Mutations in a nanobody designed against a DUF5659 domain-containing protein

The target is a DUF5659 domain-containing protein from Arcobacteraceae.

Target sequence: MNNKTTHLINILTQLLDGKKLSSIDIRASNSNQYFCTIKNNGIELIEVIKPNLTNRGYHLERRLNLSDDNLKKAKQYLDKLKGIV

Starting nanobody, numbered sequentially along the chain: QVQLVESGGGLVQAGDSLRLACAASGITVSSYIMGWFRQAPGKEREYIARILRKDGFTYYADSVKGRYTISRDNAKNTAYLQMNSLKPEDTANYYCAAIKVSGDNSYGDYEYYWGQGTQVTVSS

Predicted structure:
């Protein structure tokens, strides 16, 4: 099992739970790569620009698009990832 | 006016089964993603099951997988949650939800219709 797969599973589980996530919520360097990987697997994320807590700069907050097809894709990808582990 | 009314909760012992019902009016359950959520005292609301509109595909949170089954009866306009092998940690207020599948805007949150909840208490 690799570190990338572990992070992807954690992120997808939280997104399917309906949580909103940003790169600062992930305990990993360059965590934006995981959101990119999820999108590259055909899963649609709603991304909203939010100001940082310091009011200096911005970050992207992501949540899952809750359409039928997208939820099915997200769950199927999560199941696939868990089967590798 | 949309209304979701849960029923079937109660006090049971560990190992028992319960079936919750969510009677809907003002919407057609087959036109919405229906879901069940639960909230234990002092905890955040947790999703547990969803049934999709198009093909009735179902999926579950890991905490209940294999023990719970979501279903719907379109003729009765009702969604159900069959809960088997209940554990004390399943004690919670259970909510039915109908998810507005608007595709949503880039700046908005998910929009849900919620029921009032039905309490399930599982004693050891």

All structures and binding effects described here are computed predictions, and none has been measured.

Step 1 tests Y107R in the binder's CDR3, where the tyrosine only grazes target V48. Carrying Y107R, the binder forms a predicted interaction that matches that of the parent, the best design so far. The arginine just brushes target I46 instead. Neither side chain does much at the interface, which probably explains the tie, and the parent is kept.

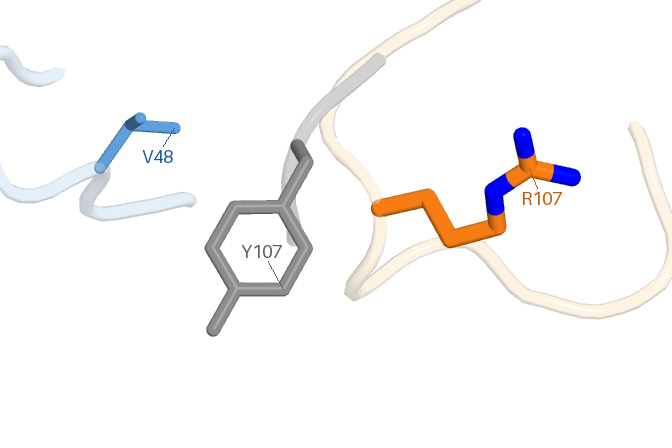
Y107R near target V48, with the old side chain in gray, the new one in orange and target residues in blue. Throughout, dashed lines are the polar contacts of just the one model drawn; the text goes by what most predictions agree on, which may be fewer bonds.

Step 2 tests Y110D in CDR3. The tyrosine rests against target G18, R63 and L66 and hydrogen bonds to the backbone of target L64. The variant's modelled hold is neither firmer nor looser than the parent's. The aspartate makes no lasting contact, and binder G108 loses its backbone hydrogen bond to target R63. However, binder I33 and R50 now meet target L71, and the backbone of binder D109 bonds to target K20. These gains may offset the losses. Y110 stays.

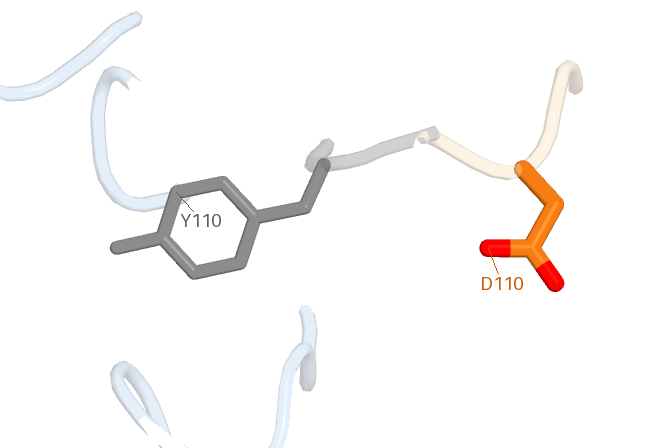
Y110D, with the old binder superimposed on the new pose.

Step 3 tests Y59E in CDR2, where the ring lies against the helical target residues L71 and K75. The prediction is a binder likely looser than the parent, and the mutation is dropped. The variant cannot be placed reliably on the target. Although glutamate could in principle pair with K75, its charge probably makes a poor cover for the nonpolar L71.

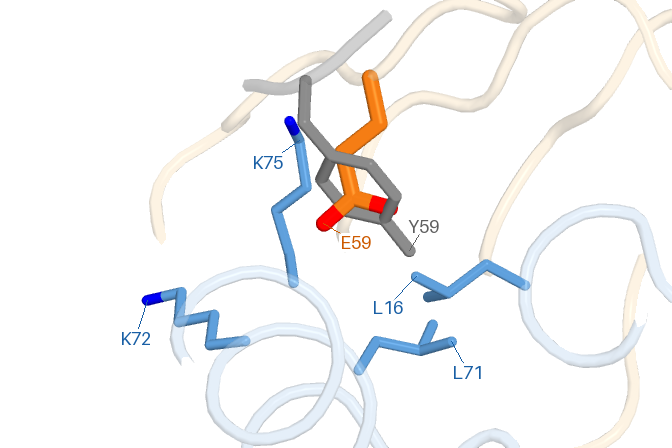
Y59E with target L16, L71, K72 and K75.

Step 4 tests G108K, at a CDR3 glycine whose backbone hydrogen bonds to target R63. In the model, G108K appears to be neutral. The lysine only skims target I46 and R63, and the hydrogen bond is gone. Binder Y110 leaves target G18 and R63 to pack and hydrogen bond with target N65, while binder K54 gains a salt bridge to target D69. The interface seems to trade contacts without net benefit, and the parent stands.

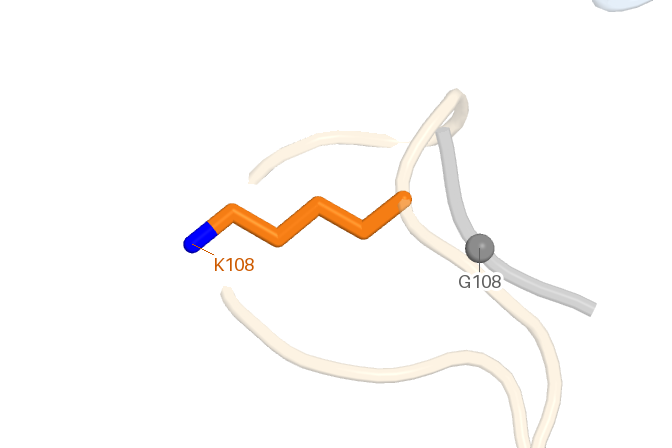
G108K, with the old binder overlaid on the new pose.

Step 5 tests L52S. This CDR2 leucine nestles against D68 and L71 on a target helix. Carrying L52S, the nanobody is predicted to be a weaker binder than the parent, so leucine is retained. No dependable pose emerges. Serine is short and polar, and probably cannot replace the hydrophobic contact between the two leucines.

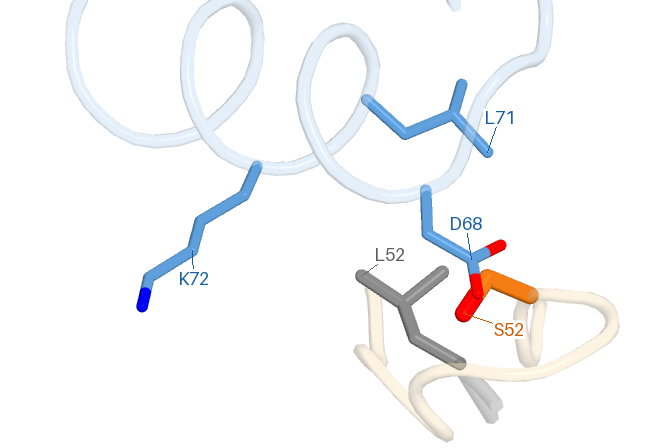
L52S with target D68, L71 and K72.

Step 6 tests L52W, putting a large aromatic in place of the same leucine beside target D68 and L71. L52W is predicted to impair binding and is not adopted. The variant's position on the target is uncertain. Together with the serine result, this suggests that fit matters as well as hydrophobicity, since an indole may be too bulky for the space.

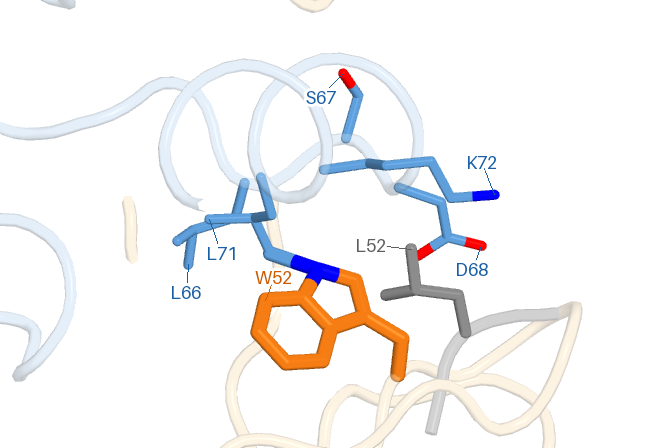
L52W with target L66, S67, D68, L71 and K72.

Step 7 tests L52G, removing the side chain that meets target D68 and L71. With L52G, the computed interaction is weaker than the parent's, and L52 again stays. The model settles on no trustworthy arrangement. Glycine would leave a gap and make the loop more flexible, consistent with a site that prefers a medium-sized nonpolar residue.

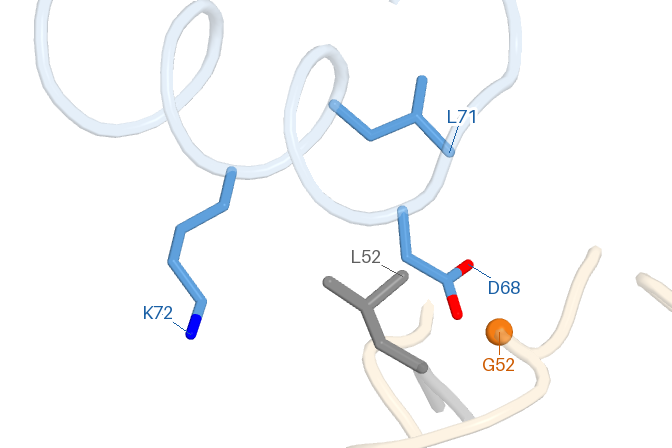
L52G with target D68, L71 and K72.

Step 8 tests F57R in CDR2, where the phenylalanine leans on target K72. Judged against the parent, the variant's predicted hold is looser, and it is set aside. Its binding geometry is unresolved. An aromatic ring can lie along the hydrocarbon stem of a lysine, whereas arginine brings a like charge to K72, which may account for the loss.

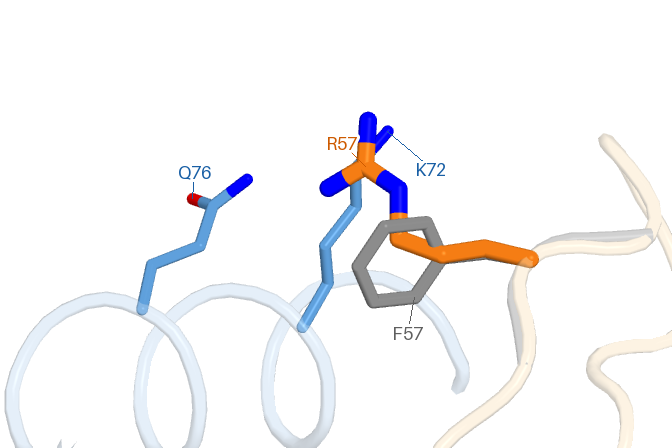
F57R with target K72 and Q76, the variant superimposed on the earlier design's pose.

Step 9 tests Y110P, returning to the tyrosine that contacts target G18, R63 and L66 and the backbone of L64. The modelled outcome is a binder likely tighter than the parent, and Y110P is carried forward. Proline keeps the packing against target R63 and L66 but gives up the other contacts, so contacts alone do not explain the gain. Its compact ring may suit this part of the loop better than the long tyrosine.

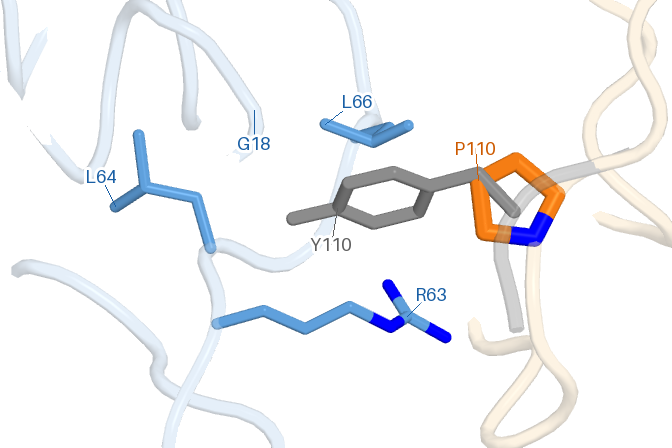
Y110P with target G18, R63, L64 and L66.

Step 10 tests D109V in the new parent. This CDR3 aspartate forms a salt bridge with K20 in a target loop. By the prediction, D109V appears to compromise binding severely, and it is rejected. No credible complex is obtained. Valine cannot pair with the lysine, and its branching may also disturb the loop next to binder P110. The size of the loss suggests that the salt bridge is an important anchor.

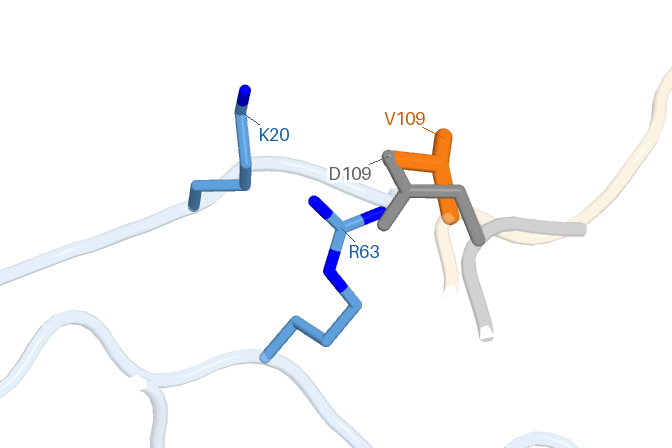
D109V with target K20 and R63.

Step 11 tests Y59M. In the current parent, the tyrosine contacts target L16 and K75. Carrying Y59M, the nanobody is expected to be a stronger binder, and this variant becomes the parent. Methionine lies against target L71 and K75, and binder R50 now also reaches L71. A flexible, uncharged side chain plausibly follows this helical surface more closely than a rigid ring, while offering the nonpolar cover that glutamate lacks.

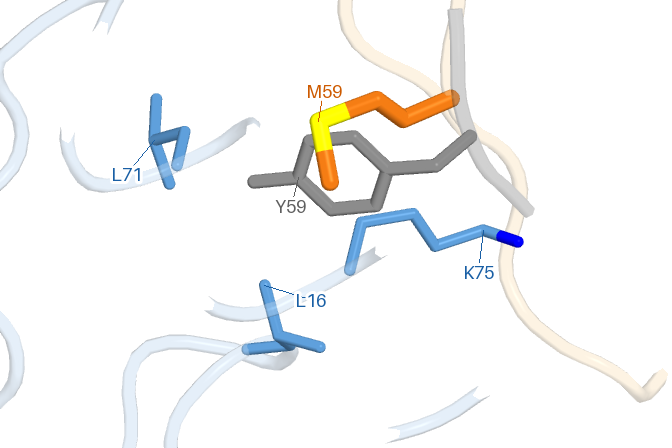
Y59M with target L16, L71 and K75.

Step 12 tests Y107R in the Y59M/Y110P background, where the tyrosine lightly touches target I46 and R63. Y107R appears to have no effect on predicted binding and is not kept. The arginine makes only glancing contact with target V48. As in step 1, the position seems too peripheral for the exchange to matter.

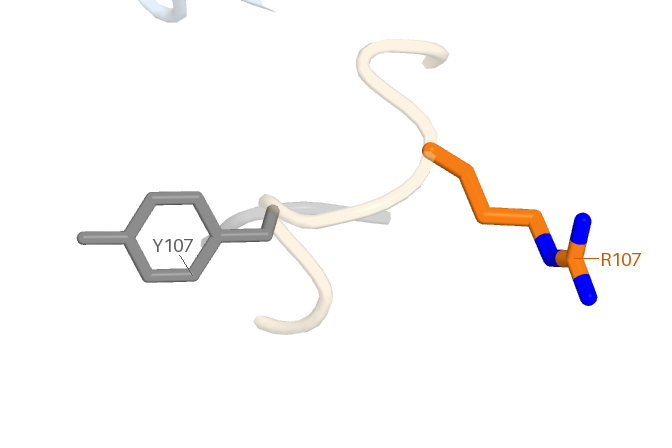
Y107R, with the old binder aligned to the new pose.

Step 13 tests K54R in CDR2. The lysine packs against target D68, hydrogen bonds to it through its own backbone, and forms a salt bridge with target D69. With K54R, the modelled interaction matches that of the parent, which is retained. Arginine loses the packing but preserves the hydrogen bond and the salt bridge, so either basic residue seems to serve beside these aspartates.

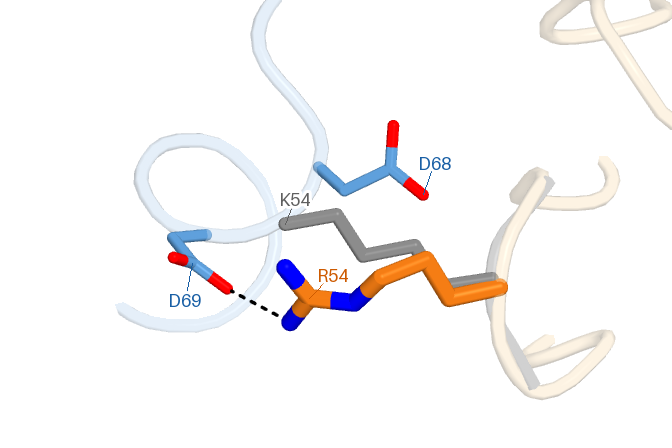
K54R with target D68 and D69.

Step 14 tests M59G, removing the side chain that lies on target L71 and K75. Relative to the parent, the variant's computed hold is far looser, and methionine stays. The model finds no convincing placement. Glycine presumably leaves this patch of helix uncovered, supporting the view that position 59 needs substantial nonpolar bulk.

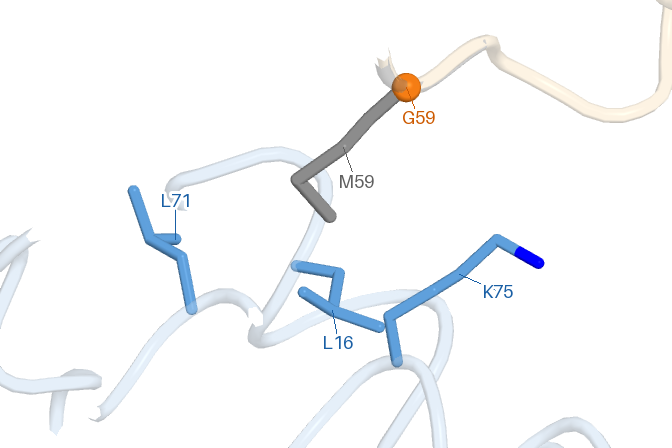
M59G with target L16, L71 and K75, the variant overlaid on the earlier design's pose.

Step 15 tests P110H, at the proline that sits against target R63 and L66. The binder is predicted to be about on par with the parent, so proline is kept. Histidine packs against target L66 and hydrogen bonds to its backbone, perhaps making up for the lost R63 contact. Proline's rigidity therefore seems dispensable, and a small ring near L66 may be what the two residues have in common.

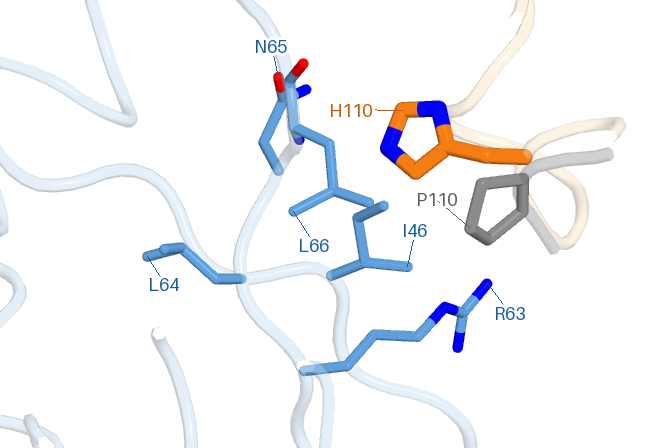
P110H with target I46, R63, L64, N65 and L66.

Step 16 tests D104A, at a CDR3 aspartate with no persistent target contact. In the calculation, D104A appears to boost binding, and it joins the parent. The alanine itself only brushes target I46. Elsewhere, binder S102 gains packing and a backbone-to-backbone hydrogen bond with target L66, and binder F57 reaches target K75, while binder K54 stops packing against target D68. The benefit is probably indirect, as removing an unpaired charge may let CDR3 settle closer to the target.

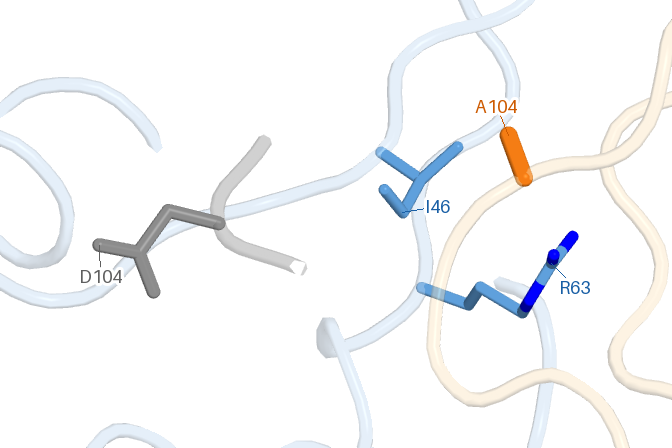
D104A with target I46 and R63, the old binder superimposed on the new pose.

Step 17 tests K54R in this parent, where the lysine now scarcely reaches target D68. Carrying K54R, the nanobody is predicted to bind no differently, and lysine is retained. The arginine forms a salt bridge with target D69, but the added contact brings no evident gain, possibly because water competes for the charges.

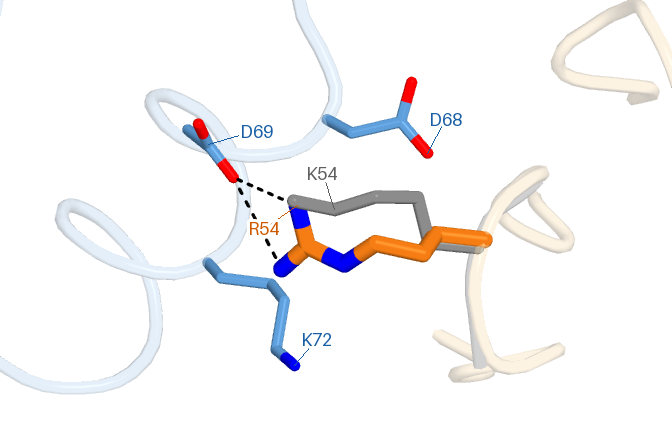
K54R with target D68, D69 and K72.

Step 18 tests Y107A, shortening a side chain that just grazes target V48. Y107A appears to leave modelled binding unchanged and is not carried forward. Alanine has no stable contact with the target, and binder S102 loses its packing against target L66. Like the arginine variants, this suggests that the ring at 107 contributes little.

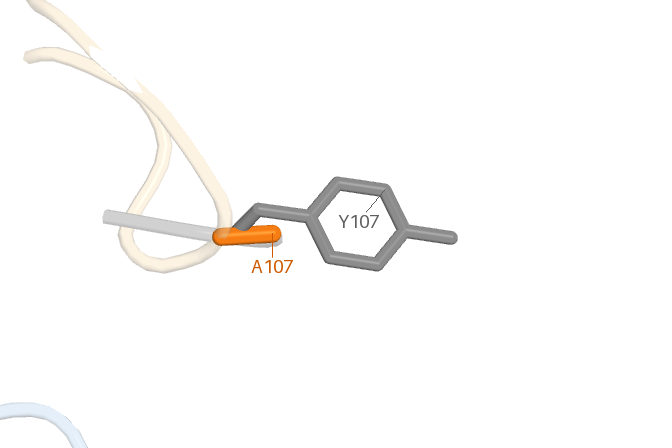
Close-up of Y107A in the binder.

The best design overall is Y59M/D104A/Y110P. It is predicted to bind far better than the starting nanobody, and its interface is modelled with confidence.

Final sequence: QVQLVESGGGLVQAGDSLRLACAASGITVSSYIMGWFRQAPGKEREYIARILRKDGFTMYADSVKGRYTISRDNAKNTAYLQMNSLKPEDTANYYCAAIKVSGANSYGDPEYYWGQGTQVTVSS

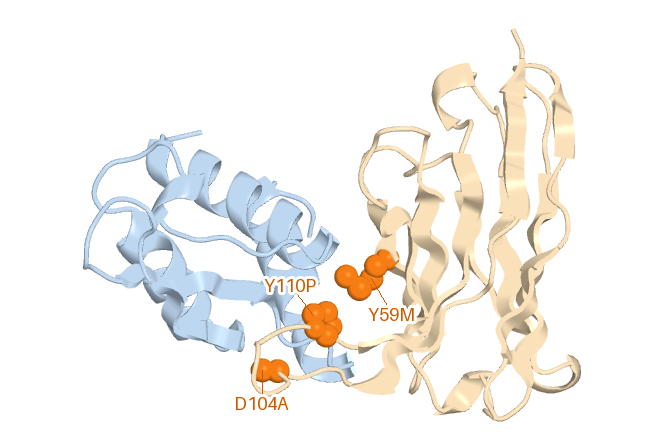
The final complex, with the target in pale blue, the binder in pale orange and the side chains that differ from the start as orange spheres.

The predictions favor a binder that covers the target's helical face at D68, L71, K72 and K75 with well-fitted nonpolar side chains from CDR2. That means leucine at binder position 52, phenylalanine rather than arginine at 57, and methionine over tyrosine at 59. Around this patch, the model pairs binder R53, D55 and D62 with target D68, K72 and K82, respectively, and places binder Y47 and R50 against target D17 and L16, although none of these binder residues is varied.

In CDR3, the predictions favor an aspartate at 109 to meet target K20, a compact ring such as proline or histidine at 110 against target L66, and alanine over aspartate at 104, where the change accompanies a backbone pairing of binder S102 with target L66. Binder positions 54, 107 and 108 tolerate the replacements tried but gain nothing from them. The changes to avoid, on this computed evidence, are shrinking or greatly enlarging L52, putting a positive charge at 57, placing glutamate at 59 and, above all, stripping the side chain from 59 or giving up the aspartate at 109.